Student: A glutamate on one strand of the target sits among arginines, a serine, an aspartate and a phenylalanine from an antibody Fv. The target is a DUF2116 family Zn-ribbon domain-containing protein from Mucilaginibacter.

Target sequence: MIPDDLNNTNEKACLECGQPLGAGRDDRKFCNDICRTAYNNRRRKDNQKEPEADHRDSPNFRKIYEILLSNRELLMMHSLYKDEPYMLRDLLGKGLNLKYFTSQYEMPEVGTFNFCFDYGYHITSTGRVYIEENVQEIFC

Starting Fv: VH: QVQLVQSGAEVKKPGASVKVSCKASGYIMITDRIHWVRQAPGQGLEWMGRIDVFFGSTKYAPRLQDRVTMTRDTSTSTVYMELSSLRSEDTAVYYCARLDNPPDDYWGQGTTVTVSS VL: DVVMTQSPLSLPVTLGQPASISCKSSQSLLLSDGSSMLNWFQQRPGQSPRRLIYEASNRSSGVPDRFSGSGSGTDFTLKISRVEAEDVGVYYCMQSYYLPHTFGQGTRLEIK

In silico complex, binder last:
């Protein structure tokens, strides 16, 4: 049934249906503009501009927050029973996400620490990781 | 010439506290991590913990975690180790060391702490 | 706590002869990049300790090349190719991978 969002991929299309031919012009993609538009129009209701209204109310903000918390917990737990260096490959394997952090600090002569709240990490050029705690990151 | 200079010997009674200082001489302590290691008379070495001078974060040996506190003063390039509720088995030489920048290490000269009644 | 076991605990040696000290860890000190977080320290009589070897086989600054470290994982060796009088003292291995960091019992090297 309907595709995604997009209304299309590989050919024609149709993000919500599946386009078969090429001989004629089917303006759609969608099987048509309609698929495209009706897709927009029927959907969900009154022209709910999901994309436009969505980006401000997107559930992705909660997901990003949960990623930050997960990173924090991972960093904290690794630092409880081992000391540096840690291995980036091991932390990535346990789910460390490098895209999101709450703050960065430049430590002179060492480099950048990315903090997920009060726990941060620095990655060396050889893939070693240093973990630090800075409780000042959680006081407003 | 770079070195770590520790405070002088201390004699304490059981139950008291001691605070040993470790000051950088010949450089400014900004990004160091300073470890504390002690050695009871005639015994081997025991790691007590370490402090990161930049962030102030600490890691302590679990056996000492309830009694040890490490702090730093970046304006004077000095770190401190305080051990509370002293017991006779805390009689030892206490060393500070900069060990996280091999191949170059620095050690303090040691501070003798004697705990006796 | 990771137990570090040294042998021998007492090592009398004749000047100019080689010496070898063994250190075993109750847990592997091997990281996924192939390094091992094992250190060797020397403490001469009346002095602070000095690190000779870091990461199992790398000499610290100013350490003579007659000192060498080898081993990986759980079994490590410090060798002195030709003992000199200034080598008298106690030698400790220490693991720095697990908290707390732990030392071996020490090996006292003496000239006989």
């Amino acid at each position: 049934m309907i595709p995604d969002d997009l209304n299309n991929t590989n050919e024609k299309a149709c993000l919500e249906c599946g386009q078969p031919l090429g001989a004629g012009r089917d303006d759609r993609k969608f099987c048509n503009d309609i698929c495209r538009t009706a897709y927009n129009n029927r959907r969900r209701k009154d022209n709910q501009k999901e994309p436009e209204a969505d980006h401000r109310d997107s559930p992705n903000f909660r997901k990003i927050y949960e990623i930050l918390l997960s990173n924090r917990e991972l960093l904290m737990m690794h630092s409880l029973y081992k000391d540096e260096p840690y291995m980036l490959r091991d932390l990535l394997g346990k789910g460390l996400n490098l895209k999101y952090f709450t703050s960065q600090y430049e430590m002179p002569e060492v480099g950048t620490f990315n903090f997920c709240f009060d726990y941060g990490y620095h990655i060396t050029s050889t893939g070693r990781v240093y973990i630090e705690e800075n409780v000042q990151e959680i006081f407003c | 010439q770079v070195q770590l200079v520790q405070s002088g010997a201390e004699v304490k009674k059981p139950g008291a506290s001691v605070k040993v200082s470790c000051k950088a001489s010949g450089y400014i302590m900004i990004t160091d991590r300073i470890h504390w290691v002690r050695q009871a008379p005639g015994q081997g070495l025991e790691w007590m913990g370490r402090i990161d001078v930049f962030f102030g974060s600490t890691k302590y040996a679990p056996r000492l975690q309830d009694r040890v506190t490490m702090t730093r003063d970046t304006s004077t390039s000095t770190v401190y180790m305080e051990l509370s509720s002293l017991r006779s088995e805390d009689t030892a030489v206490y060393y500070c060391a900069r060990l996280d920048n091999p191949p170059d290490d620095y050690w303090g000269q040691g501070t003798t702490v004697t705990v006796s009644s | 706590d990771v137990v570090m076991t040294q042998s021998p605990l007492s090592l009398p040696v004749t000047l100019g002869q080689p010496a070898s000290i063994s250190c075993k860890s109750s847990q592997s000190l091997l990281l996924s990049d192939g390094s091992s977080m094992l250190n060797w320290f020397q403490q001469r009589p009346g002095q602070s300790p000095r690190r000779l070897i870091y990461e199992a086989s790398n000499r610290s600054s100013g350490v003579p090349d007659r000192f060498s470290g080898s081993g990986s994982g759980t079994d490590f060796t410090l060798k002195i190719s030709r003992v000199e009088a200034e080598d008298v003292g106690v030698y400790y291995c220490m693991q720095s991978y697990y908290l707390p960091h732990t030392f071996g019992q020490g090996t006292r090297l003496e000239i006989k």

What surrounds that glutamate?

Tutor: That is Glu132, beside a hydrophobic patch of Tyr105, Met107, Phe113 and Phe115. A target loop also presents Lys82, Asp83 and Glu84. Antibody residues carry HC or LC, for heavy or light chain, and are numbered sequentially along each; unprefixed residues are the target's. All structures and binding changes here are computational predictions, not observations.

Student: HC Arg33 forms salt bridges with Glu84 and Glu132, and HC Phe54 rests against Met107 and Pro108. Would changing both to Val tighten or loosen the grip?

Tutor: Loosen it greatly, by prediction. HC Val54 still touches the patch, but HC Val33 has no steady contact. The lost charge pairing is a likely cause, though neither substitution is isolated.

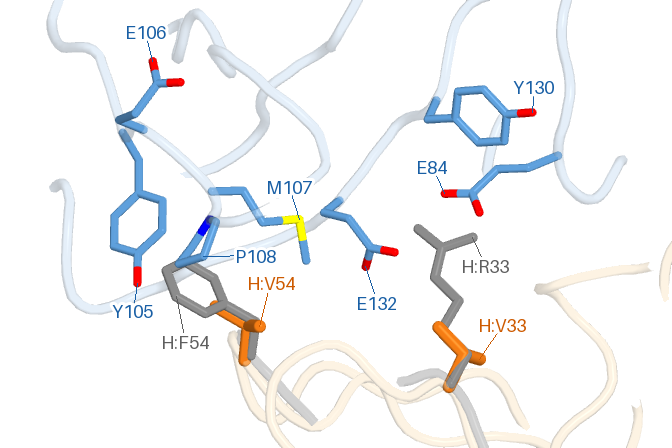
HC Arg33 to Val and HC Phe54 to Val near Glu84, Met107 and Glu132, with old side chains gray, new ones orange and target residues blue. Dashes in these pictures mark polar contacts in a single prediction; only those that persist from model to model count as bonds in the text.

Student: Hypothetically, would HC Arg33 to Tyr, replacing that bridging arginine, and LC Ser32 to Ile, where serine grazes Met87 and Asp90, make binding worse or better?

Tutor: Far worse, as modelled. The complex cannot be placed reliably, so contacts offer no explanation.

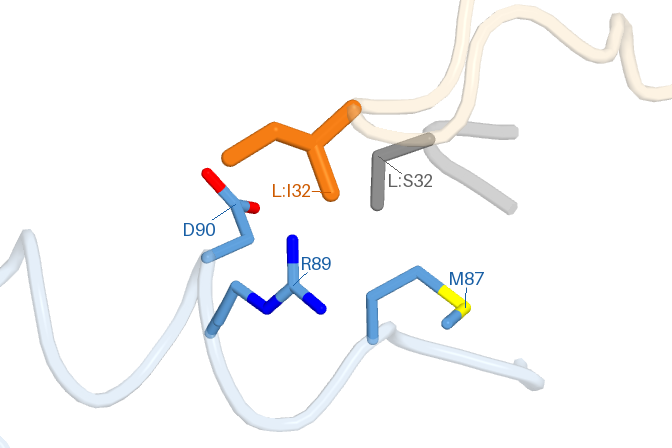
LC Ser32 to Ile near Met87, Arg89 and Asp90.

Student: LC Tyr97 lies against Lys82 and hydrogen-bonds to it, while its backbone pairs with Asp83's. Is LC Tyr97 to Asp likely to harm binding?

Tutor: No, it is predicted to be beneficial. Aspartate keeps the packing and backbone bond and forms a salt bridge with Lys82. A small polar partner probably suits that lysine better than a ring. This variant becomes the parent, the design that subsequent substitutions modify and are compared with.

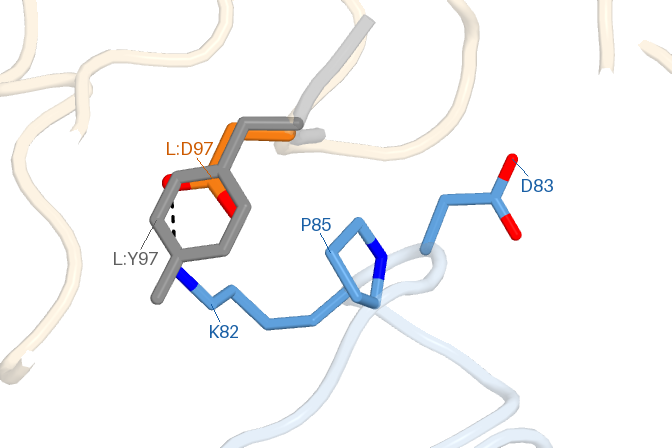
LC Tyr97 to Asp beside Lys82, Asp83 and Pro85.

Student: In this parent, HC Arg50 pairs with Asp83, and HC Phe55 contacts Phe113, Phe115, Glu132 and Asn134. Is binding preserved, improved or reduced following HC Arg50 to His and HC Phe55 to Leu?

Tutor: Reduced, in the prediction. Histidine offers Asp83 a hydrogen bond in place of a salt bridge, leucine misses the target's phenylalanines, and HC Arg33 trades Glu132 for Asp83. Either substitution could be responsible.

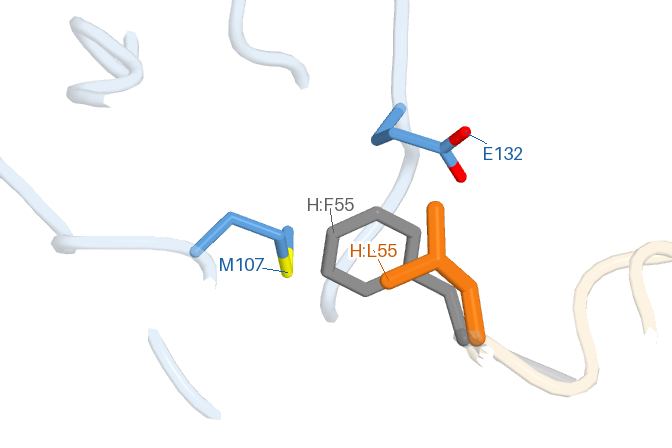
HC Phe55 to Leu near Met107 and Glu132, with the old binder overlaid on the new pose.

Student: Take HC Phe54 to Tyr, against Met107 and Pro108, with LC Asp97 to Tyr, at the Lys82 salt bridge. Harmful or helpful?

Tutor: Harmful, the calculation suggests. HC Tyr54 keeps Met107 but loses Pro108, and LC Tyr97 returns to hydrogen bonding with Lys82. Undoing the earlier gain plausibly explains the decline.

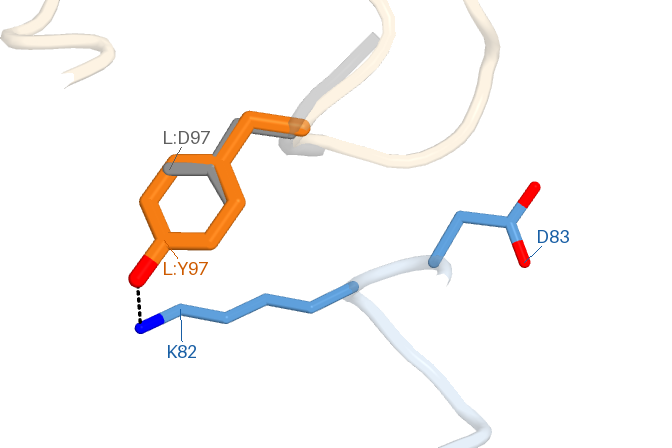
LC Asp97 to Tyr beside Lys82 and Asp83.

Student: HC Ser57 hydrogen-bonds to Glu132, and LC Asp97 pairs with Lys82. Would HC Ser57 to Lys with LC Asp97 to Arg tighten or loosen the grip?

Tutor: It is expected to loosen sharply. No dependable arrangement emerges, so repulsion from Lys82 and crowding around Glu132 are only guesses.

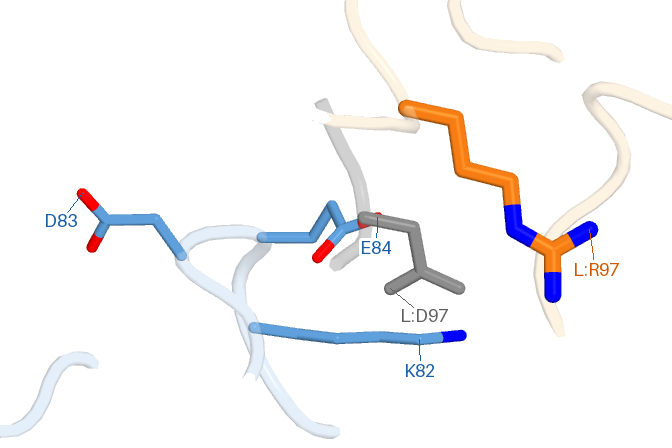
LC Asp97 to Arg near Lys82, Asp83 and Glu84.

Student: Hypothetically, would HC Phe55 to His, changing the ring against Phe113, Phe115, Glu132 and Asn134, make a worse binder or a better one?

Tutor: A far worse one, by prediction. Histidine touches only Met107, and HC Asp52 and HC Ser57 lose their hold on Glu132, although HC Tyr27 gains a hydrogen bond to Glu109. The smaller, more polar ring seems a poor match for this hydrophobic surface.

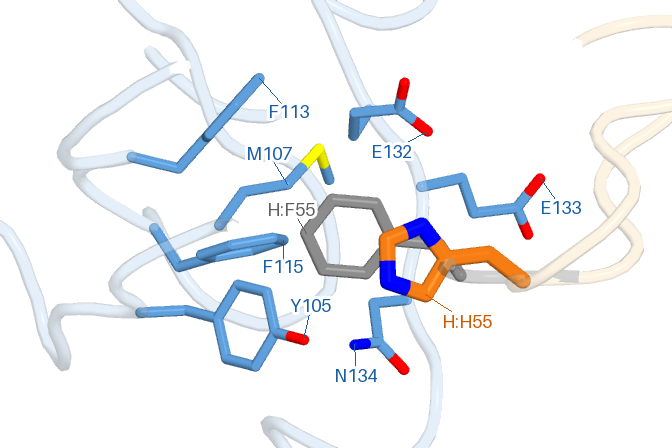
HC Phe55 to His among Met107, Phe113, Phe115 and Glu132.

Student: This step combines HC Arg33 to Lys, at the bridges to Glu84 and Glu132, with LC Ser57 to Thr, where serine has no stable target contact. Is it likely to be harmful?

Tutor: No, the computed effect is beneficial, and both substitutions enter the parent. Lysine keeps the salt bridges and also settles against Glu84, while threonine stays out of contact. A slimmer positive side chain may fit better between the glutamates, but the credit belongs to the pair.

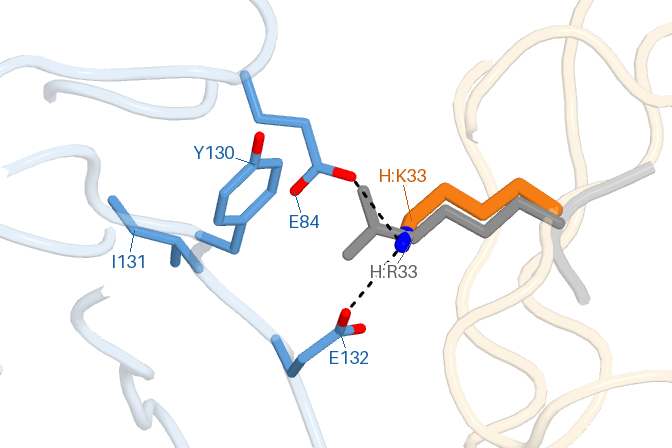
HC Arg33 to Lys near Glu84 and Glu132.

Student: HC Phe55 now touches Met107 as well as its earlier partners, and LC Ser35 hydrogen-bonds to Arg128. Is binding preserved, improved or reduced following HC Phe55 to Glu and LC Ser35 to Asn?

Tutor: Greatly reduced, as modelled. Glutamate gives up the hydrophobic packing and puts a negative charge near Glu132, while asparagine only brushes Arg128. HC Lys33 also sits less snugly on Glu84. Both substitutions may contribute.

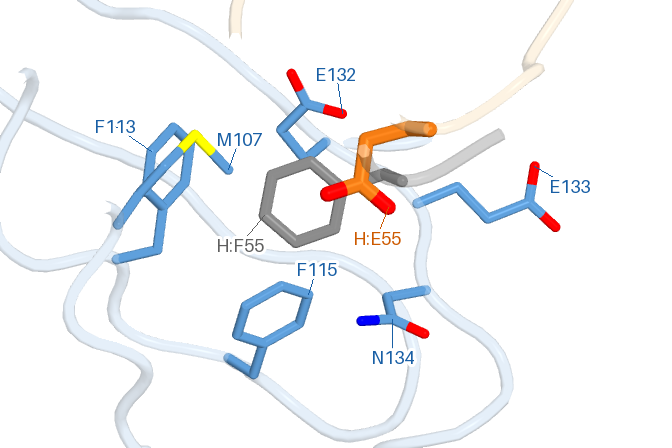
HC Phe55 to Glu near Phe113, Phe115 and Glu132.

Student: LC Tyr98 leans on Lys82. Is LC Tyr98 to Glu harmful or helpful?

Tutor: Harmful, according to the prediction. Glutamate still touches Lys82 but forms no salt bridge, and a new contact between HC Ile30 and Pro108 does not compensate. Perhaps this position serves to cover the lysine's hydrocarbon stem, which a ring does better.

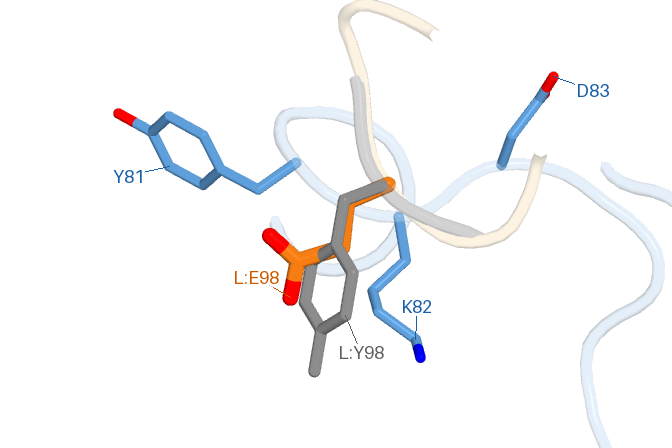
LC Tyr98 to Glu beside Tyr81, Lys82 and Asp83.

Student: Would HC Phe55 to Leu alone, replacing the ring that spans Met107, Phe113 and Phe115, tighten or loosen the grip?

Tutor: Loosen it, in the model. Leucine reaches Tyr105, Met107, Glu132 and Asn134, but neither target phenylalanine. The penalty is milder than histidine's in the earlier parent, suggesting that hydrophobicity does part of the job and a large aromatic face the rest.

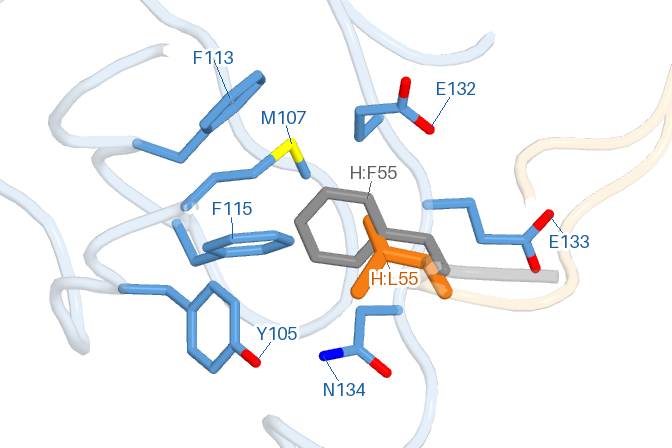
HC Phe55 to Leu among Tyr105, Met107, Phe113 and Phe115.

Student: HC Asp52 touches Glu132 despite their like charges, and LC Asp97 bridges to Lys82. Hypothetically, would HC Asp52 to Glu with LC Asp97 to Asn make binding worse or better?

Tutor: Neither, by prediction, so the parent stays. HC Glu52 remains against Glu132, and LC Asn97 hydrogen-bonds to Lys82, keeping the backbone bond. HC Arg50 switches from Asp83 to Glu84, and HC Ser57 gains a bond to Glu133's backbone. Either a small neutral partner satisfies Lys82, or these shifts offset the lost salt bridge.

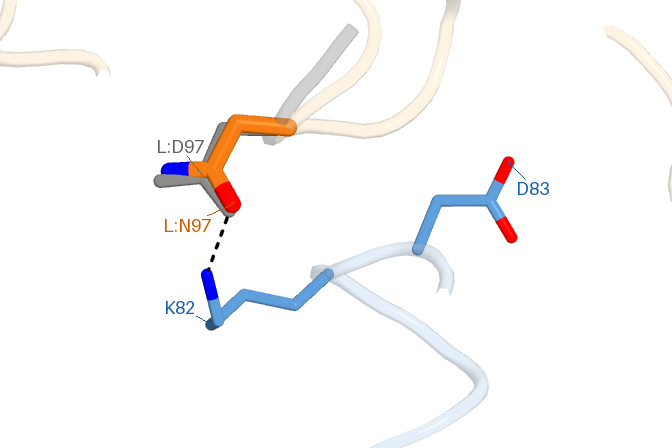
LC Asp97 to Asn beside Lys82 and Asp83.

Student: HC Ile28 makes no lasting target contact, and HC Thr31 currently touches Val110. Is changing both to Ser likely to be harmful?

Tutor: No, a benefit is predicted, and both are carried forward. HC Ser31 meets Met107 and hydrogen-bonds to Pro108's backbone, while HC Ser28 remains unengaged. Some contacts disappear elsewhere, including HC Arg50's bridge to Asp83. The smaller serine may place its hydroxyl better, though its effect is not isolated.

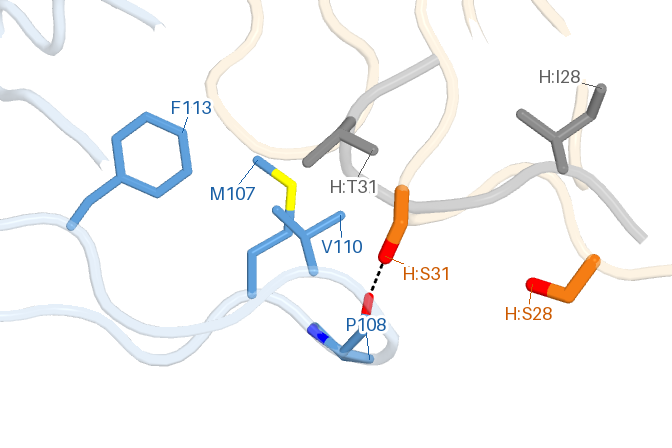
HC Ile28 to Ser and HC Thr31 to Ser, with Met107, Pro108 and Val110.

Student: HC Phe54 now lies against Tyr105, Met107 and Pro108, and LC His101 hydrogen-bonds to Asp83. Is binding preserved, improved or reduced following HC Phe54 to Tyr and LC His101 to Asn?

Tutor: Preserved, as computed, and the parent is unchanged. Tyrosine keeps Met107 and Pro108 but loses Tyr105, and asparagine keeps the bond to Asp83. Each apparently supplies similar chemistry, which also points to LC Tyr97 as the liability when it accompanies HC Tyr54.

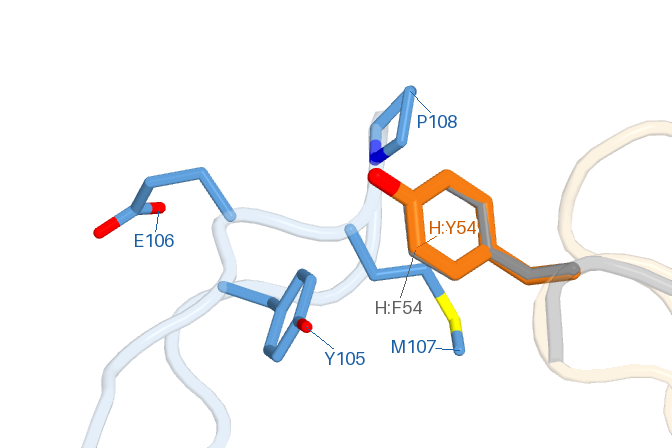
HC Phe54 to Tyr near Tyr105, Met107 and Pro108.

Student: Which design ranks best overall?

Tutor: The one combining HC Ile28 to Ser, HC Thr31 to Ser, HC Arg33 to Lys, LC Ser57 to Thr and LC Tyr97 to Asp. Its predicted binding is far better than the start's, with a confidently modelled interface.

Its sequence: VH: QVQLVQSGAEVKKPGASVKVSCKASGYSMISDKIHWVRQAPGQGLEWMGRIDVFFGSTKYAPRLQDRVTMTRDTSTSTVYMELSSLRSEDTAVYYCARLDNPPDDYWGQGTTVTVSS VL: DVVMTQSPLSLPVTLGQPASISCKSSQSLLLSDGSSMLNWFQQRPGQSPRRLIYEATNRSSGVPDRFSGSGSGTDFTLKISRVEAEDVGVYYCMQSDYLPHTFGQGTRLEIK

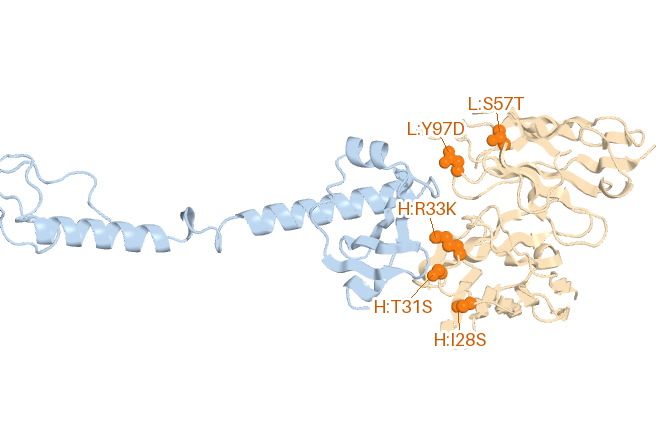
The final complex, with the target pale blue, the binder pale orange and side chains that differ from the start as orange spheres.

Student: So what does this target want from a binder?

Tutor: The predictions favor phenylalanine at HC 55, covering the hydrophobic patch, and a positive side chain at HC 33, between Glu84 and Glu132. Around Lys82 they favor a small acidic or perhaps neutral polar residue at LC 97, yet tyrosine over glutamate at LC 98.

With less direct support, they favor serine at HC 31 and HC 57, an aromatic at HC 54 and a hydrogen-bonding group at LC 101. The best design also pairs HC Lys59 with Asp83, and LC Asp33 and LC Glu55 with Arg128, though these go untested.

They argue against smaller or polar residues at HC 55 and, from combined substitutions only, against an uncharged HC 33 or a positive LC 97.